The target is KWG from Leptospira.

Target sequence: MGLKAQNLKTMKKILFSFLLVLAGCSLQIQEDHPWTAFYNEDSTLIGFRDRGGRTRIEPRYSSFTTARKFEQIMAVMEQNHSEQEPCYLTKSGKIVGNGNVYIFDNAPDCESEGFIRFRDKGTAKVGMYNGRGEIVIPAEYDDLTNVRNGLVVALKGAVKEYWNGDKDSGCEHFSWKGGRESLLNTKNKIIVDDFKYDANLDFFSLKISAGPVQEADRDNFPGLDGRYYAFLNYRREFQGWLKSAILSSFSREKLIEGSYREIYFWKEPDGWTSEDGRIFIEKNYEQIKNALMELTREKADYFISIDGLNPFIYNAAEFEKYFDNCGKAKEWQYPVMSLVINRRIQGESHQDQFDFLRTERGYKLISVTLQNGIFH

Starting binder sequence: MYERERLSEEEAFELIQSLRSSGKLILKEVKESDFPKGRKRKFEPVKLNENEYLEIFIYGNYVDIFRVRKKR

Predicted starting complex, target first:
């Protein structure tokens, strides 16, 4: 009798501990890690594997499916089913938005921060799903941006202005004209009523305060709640950094410090290549200095554009954080500031380009294009 | 009559860089103000020879290049 009673107590403790472990694991799972894309043998169909390499989706989706990482929701389309429309698939297997996938420049939308846009095919208005496939922003806007730091820019009341002249086959070219732009949260609440979209704004730099933030490189927006929403402006931030960190008292050491560990450059006939940043700068210092010091001239002719890392060049593992789940550069957080410098040499136009990646540690020179440059 | 062939995205980027490196293509500044990135830029055609030129379009970090040839 005593041995049976002890065994029952031991079994209850084991069962209780086992249930606690299972309950604890269920409560602690915020670790729904992204599934990664893989192709079938002939590379025509896409499936997905979890972190442990287990197949979660057998290869069945066409190349319309651009997600490389499946976090919560993604656009999919099955191969060779002419009556099927693209749709959104959630991790739970839920299908939503049949025929309503947001498409821009021949690509489906990519999940951002657990949200994805949709375009109602009946009205052409844009809304947003969360990662569970639930509508969080109804289809009432002419367009929406992706979510950036829980924020969305919305366009309403605009009209399409089509590009005059040539009509390319298979493409409708237009610009938005008129309308009102506002800043929303992910619950369709207007935060800033008159908010102009600006690709130079770092939405992840947000400061909220009772009065305007007094920083030269930050833009302030009065919110409907009476507070100010302030964001860094990439262009002003970069120009200030370039002037102080590179151009002022220009030296090899400042240029090396302001450079990525490898510098990428074009060299015929092989194309893109890279070299250790210090070695590249030491070898090419005078060419680089001569080009960059043009910026200090009274009538310097240059411009800065905001781009993203080229995925065909920057495909090593160290660059993965600079790309979204669909392999697109995160230019909204890690822009490449492309500095383009114009000169005239012997009466001919001459153009050089320096690309600076915005990293978490600041701006770093990462690629150099010198017209007719000699790179050994 | 002209034939029009679309290049792959990677081929397009490499061709642009080759043309930039040799000074055959000069970039011009484009204002980045439209909501969202809906504007397509068109460059002046780049002449390759008597019968062949390139049409170049850029949308943010996407590029589209067509090789256009005279038919014989």
């Amino acid at each position: 009798m005593g041995l049976k009673a002890q065994n029952l107590k031991t079994m209850k403790k084991i069962l209780f501990s086992f249930l606690l472990v299972l309950a604890g694991c269920s409560l602690q799972i915020q670790e729904d890690h992204p599934w990664t894309a893989f192709y079938n043998e002939d590379s025509t169909l896409i499936g997905f594997r979890d972190r442990g390499g287990r197949t979660r989706i057998e290869p069945r989706y066409s190349s319309f499916t651009t997600a490389r990482k499946f976090e919560q929701i993604m656009a999919v389309m099955e191969q060779n089913h002419s009556e099927q429309e693209p749709c959104y698939l959630t991790k739970s297997g839920k299908i939503v938005g049949n025929g309503n996938v947001y498409i821009f420049d021949n690509a489906p939308d990519c999940e951002s921060e657990g949200f994805i846009r949709f375009r109602d095919k009946g009205t052409a208005k844009v809304g947003m799903y969360n990662g569970r496939g639930e509508i969080v922003i109804p289809a009432e806007y002419d367009d929406l941006t992706n979510v950036r730091n829980g924020l969305v820019v919305a366009l309403k009341g605009a009209v399409k202005e089509y590009w005059n002249g040539d009509k390319d086959s298979g493409c409708e070219h237009f610009s938005w004209k008129g309308g009102r732009e506002s800043l929303l949260n992910t619950k369709n609440k207007i935060i800033v009523d008159d908010f102009k979209y600006d690709a130079n704004l770092d939405f992840f730099s947000l400061k909220i305060s009772a009065g305007p933030v007094q920083e030269a490189d930050r833009d302030n927006f009065p919110g409907l709640d009476g507070r100010y929403y302030a964001f860094l402006n990439y262009r002003r931030e970069f120009q200030g950094w370039l002037k102080s960190a590179i151009l002022s008292s220009f030296s090899r050491e400042k240029l090396i410090e302001g450079s990525y560990r490898e510098i990428y450059f074009w060299k015929e006939p092989d194309g893109w290549t890279s070299e250790d940043g210090r070695i590249f700068i030491e070898k090419n210092y005078e060419q680089i200095k001569n080009a960059l010091m043009e910026l200090t001239r009274e009538k310097a002719d240059y411009f800065i554009s905001i781009d993203g890392l080229n995925p065909f060049i920057y495909n090593a593992a160290e660059f993965e954080k600079y790309f979204d789940n669909c392999g697109k550069a995160k230019e909204w957080q890690y822009p490449v500031m492309s500095l383009v410098i114009n000169r005239r040499i012997q009466g001919e136009s001459h153009q050089d380009q320096f690309d600076f990646l915005r990293t978490e540690r600041g701006y770093k020179l990462i690629s150099v294009t010198l017209q007719n440059g000699i790179f050994h | 009559m002209y034939e029009r062939e679309r290049l792959s995205e990677e081929e397009a980027f490499e061709l642009i860089q080759s043309l930039r490196s040799s000074g055959k293509l000069i970039l011009k500044e484009v204002k980045e103000s439209d909501f969202p990135k809906g504007r397509k830029r068109k460059f002046e055609p780049v002449k390759l020879n008597e019968n062949e030129y390139l049409e170049i379009f850029i949308y943010g970090n996407y590029v589209d290049i067509f090789r256009v040839r005279k038919k014989r």

All structures and binding outcomes here are computer predictions, not measurements.

For binding to the target, the first mutant, E9P/F13L/R41E, was predicted to be inconsequential. In the binder's helix, Pro9 lay against target Phe312 as Glu9 had, while Leu13 traded that ring for target Trp272, Asn310 and Ile313. Strand position 41 only grazed target Trp163 with either charge. Binder Ser18 lost its hydrogen bond to target Glu268. The largely hydrophobic surface under the helix seemed to accept more than one arrangement, and the starting design remained the parent sequence.

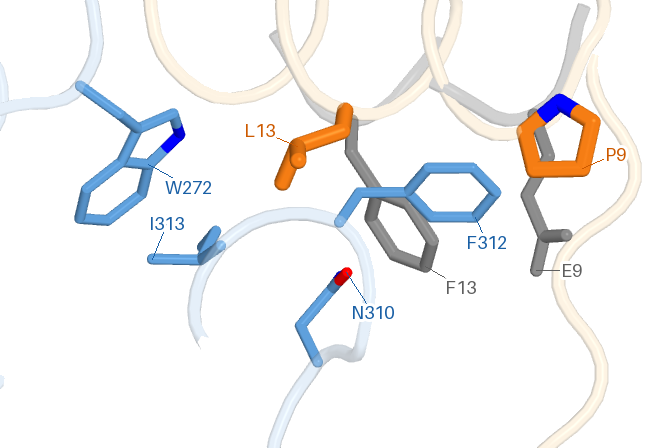
F13L and E9P near target Trp272, Asn310, Phe312 and Ile313, with old side chains gray, new ones orange and target residues blue. Only one of the repeated predictions is pictured each time, with dashes for its possible hydrogen bonds; the discussion ignores those that don't recur across predictions.

With Q17I/S21H introduced into the helix, the predicted verdict was no real change. Binder Gln17 had rested on target Trp266 and Trp272 and hydrogen-bonded to Thr369, and isoleucine kept only the tryptophan contacts. Binder His21 added contact with target Trp266 and preserved the bond to target Asn372, which runs between backbones and needs no particular side chain. Gains and losses may have cancelled, and neither change was kept.

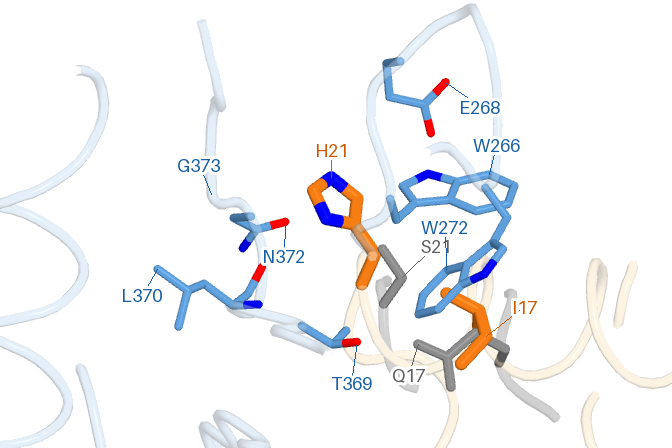
S21H and Q17I beside target Trp266, Trp272, Thr369 and Asn372.

Under S21G/D34S/P36L, the modelled interaction was disfavoured. Binder Gly21 lost the backbone bond to target Asn372, Ser34 moved against target Ser175, and loop residue Leu36 met target Thr145 and Tyr197 where proline had met Asp143. The binder shifted, and its Gln17 and Ser18 lost their hydrogen bonds. Adding glycine to a helix and removing proline from a loop both increase flexibility, which could explain the loss, though no single change could be blamed. The parent sequence stood.

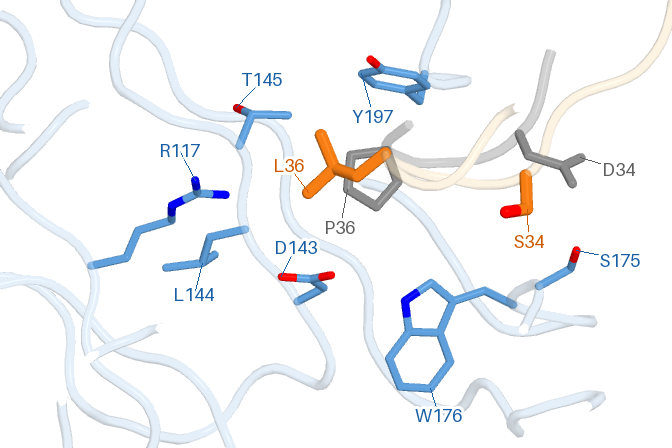
P36L and D34S with target Asp143, Thr145, Ser175 and Tyr197.

Next came E10L/L27Y, with essentially no change in predicted affinity. Leu10 in the binder's helix covered target Phe312 just as glutamate had. Loop position 27 bonded to target Gln351 through its backbone, so tyrosine served as well as leucine. Neither side chain found a new partner, and neither was retained.

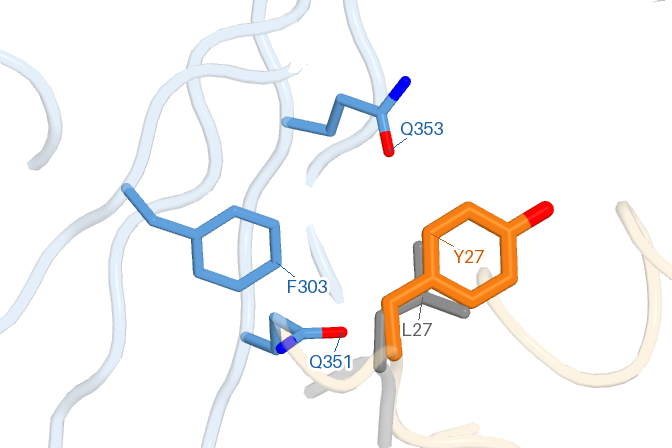
L27Y near target Phe303, Gln351 and Gln353.

For R4K/R6T, the computed change in binding was negligible. In the binder's first strand, Arg4 had formed a salt bridge with target Asp168, and Arg6 had brushed target Asn106. Neither replacement held a lasting contact. Exposed salt bridges often contribute little because water competes for both charges, and that may have applied here. The parent sequence was unchanged.

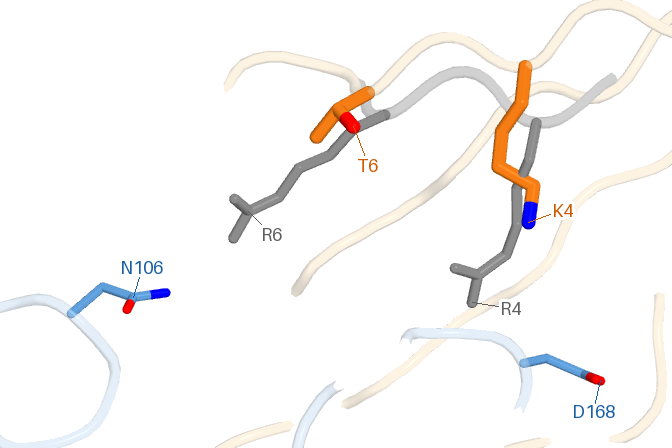
R4K and R6T with target Asn106 and Asp168.

For binding, E9K/D34S/K40L was predicted to be beneficial. Binder Lys9 stayed against target Phe312 and added a salt bridge to target Asp105, an acid that the old glutamate could not pair with. Strand residue Leu40 touched both Trp163 and His173 of the target, where lysine had reached only the tryptophan. Binder Phe57 and Phe66 also closed around that histidine, and binder Asp64 hydrogen-bonded to it. Ser34 made little contact, so the charge pair and the better-covered histidine were the likelier contributors, although neither was tested alone. This mutant became the parent sequence.

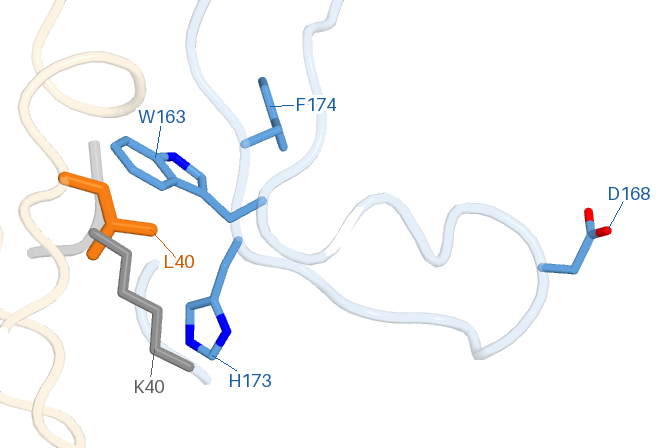
K40L beside target Trp163, Asp168, His173 and Phe174.

When S18D/S34Y/K37L was introduced, the verdict was a large impairment in predicted binding. Binder Ser18 had sat against target Trp266 and hydrogen-bonded to Glu268, whereas aspartate put a negative charge next to that glutamate. The first two mutants had lost the same bond at no evident net cost, so repulsion was the more plausible problem. Binder Tyr34 gained contact with target Tyr197, but loop residue Leu37 kept only Phe104 of the two target rings that lysine had touched, losing Phe174. The binder moved, breaking the bonds from its Gln17 to target Thr369 and its Arg20 to target Gln351. All three changes were dropped.

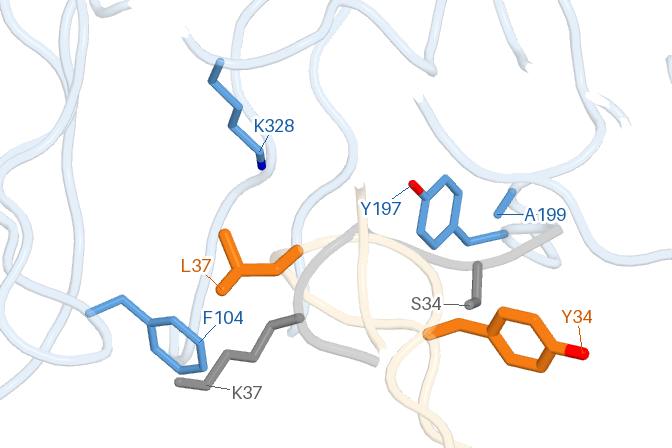
K37L and S34Y near target Phe104 and Tyr197, with the old binder laid onto the new pose.

Under K28W/N61Y, interaction with the target was computed to be less favourable. Both changes were in binder loops. Trp28, like the lysine before it, scarcely reached target Phe303. Asn61 had touched target Asp307 and hydrogen-bonded to Glu331, while tyrosine merely leaned on the glutamate. Two bulky rings thus added no new partner, and a small polar residue may have suited that acidic patch better. The parent sequence stayed.

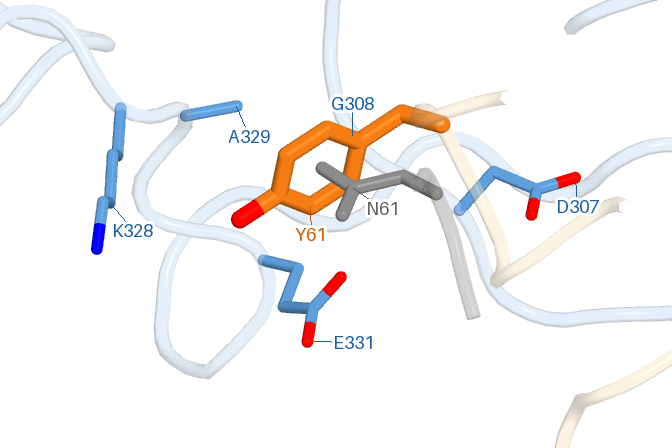
N61Y with target Asp307, Gly308 and Glu331.

The outcome for E14T/R20E/K42R was a large loss of predicted affinity. The mutant could not be placed reliably on the target, so only the old contacts offered clues. Binder Glu14 had lain against target Trp266, and strand residue Lys42 against target Trp163. From the helix, binder Arg20 had hydrogen-bonded to target Gln351 and Gln353. Glutamate is shorter, oppositely charged and unable to donate those bonds, making R20E a reasonable suspect, but threonine's poor helix propensity could also have mattered. Nothing was carried forward.

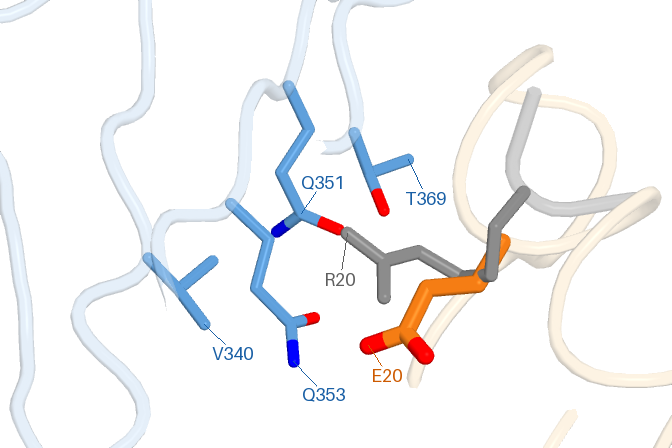
R20E near target Gln351, Gln353 and Thr369, with the mutant laid onto the earlier design's pose.

With Q17E/L40K/F57K, modelled binding decreased sharply. Binder Glu17 kept both target tryptophans and the bond to Thr369, but placed a charge on a largely nonpolar surface. On the binder's sheet, Lys40 no longer reached target His173, and Lys57 lost steady contact altogether. The pose shifted, and binder Lys9 and Asp64 lost their links to target Asp105 and His173. Much of what the parent sequence had gained around the histidine was undone, and the mutant was set aside.

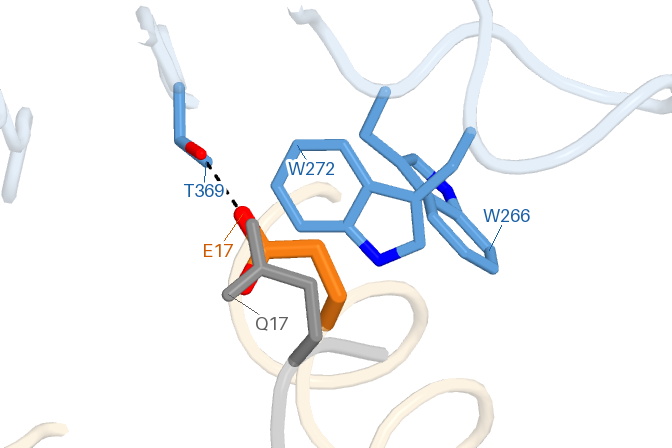
Q17E beside target Trp266, Trp272 and Thr369.

For binding, Q17E/E29K/S33P was predicted to be very harmful. Binder Glu17 again lay on the two tryptophans, this time without bonding to target Thr369, and binder Arg20 lost target Gln351. Loop residue Lys29 kept glutamate's contact with target Phe303, while strand residue Pro33 gave up serine's hydrogen bond to the backbone of target Tyr197. Both mutants containing Glu17 fared badly, whereas the one with Ile17 did not. That suggested a cost for burying charge there, though accompanying changes left it unproven. The parent sequence was retained.

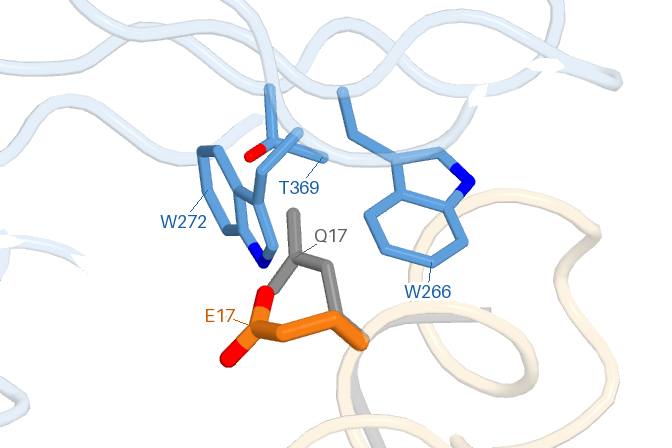
Q17E in this mutant, with target Trp266, Trp272 and Thr369.

Once L25T/Y59R was introduced, the predicted verdict was severe impairment. Binder loop position 25 was marginal to the interface with either residue. Strand residue Tyr59 had rested against target His173, and arginine left it for a salt bridge with target Asp105. The binder shifted, its Phe13 leaving target Phe312 and its Glu29 leaving target Phe303. The new charge pair apparently could not replace the ring's fit against the histidine, and neither change was kept.

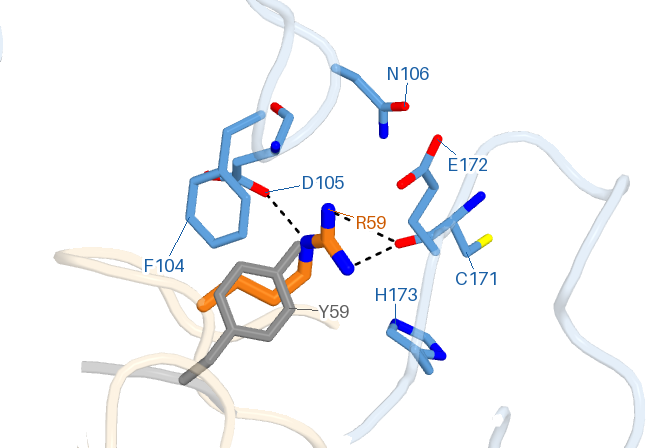
Y59R near target Phe104, Asp105 and His173.

Under F35D/F57Y, the modelled interaction was favoured. Binder Phe35 had occupied a broad target patch including Leu144, Val153 and Leu155, along with the acidic Asp143 and Glu181. Aspartate left it to lie against target Trp176 and hydrogen-bond to its backbone. As the pose shifted, binder Pro36 covered part of the vacated patch, which may explain why losing a large ring was tolerated. Binder Tyr57 kept target His173, added Trp163 and gained a hydrogen bond to Asn164, plausibly through its hydroxyl. The credit could not be divided, and both changes were kept.

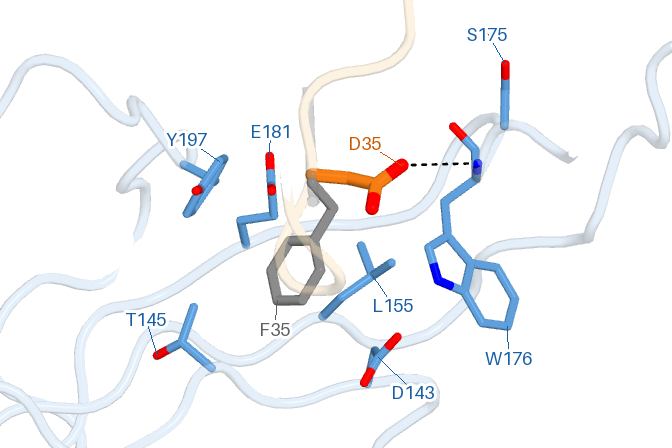
F35D with target Asp143, Leu155, Trp176, Glu181 and Tyr197.

That mutant was the best overall. It carried E9K/D34S/F35D/K40L/F57Y and was predicted to bind far better than the start, with a confidently modelled interface.

Final binder sequence: MYERERLSKEEAFELIQSLRSSGKLILKEVKESSDPKGRLRKFEPVKLNENEYLEIYIYGNYVDIFRVRKKR

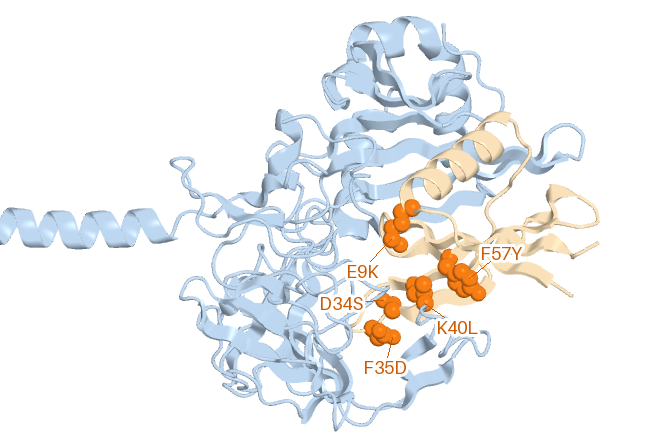
The final complex, with the target pale blue, the binder pale orange and side chains that differ from the start as orange spheres.

Taken together, the predictions favoured a binder whose sheet covered target Trp163 and His173, with leucine at 40, tyrosines at 57 and 59, and a hydrogen bond from Asp64. In the helix, they favoured Lys9 pairing with target Asp105, a hydrophobic residue at 13, an uncharged one at 17 over Trp266 and Trp272, serine at 18, and Arg20 reaching Gln351 and Gln353. In the binder's loops, the preferred combination was Asp35 at the backbone of target Trp176, Pro36 on the neighbouring patch, Lys37 along Phe104 and Phe174, and a small polar residue at 61. Since changes came in groups, these preferences were inferences. On the same evidence, the things to avoid were acids at binder positions 17, 18 and 20, positive charges replacing the residues around target His173, and extra flexibility at binder positions 21 and 36.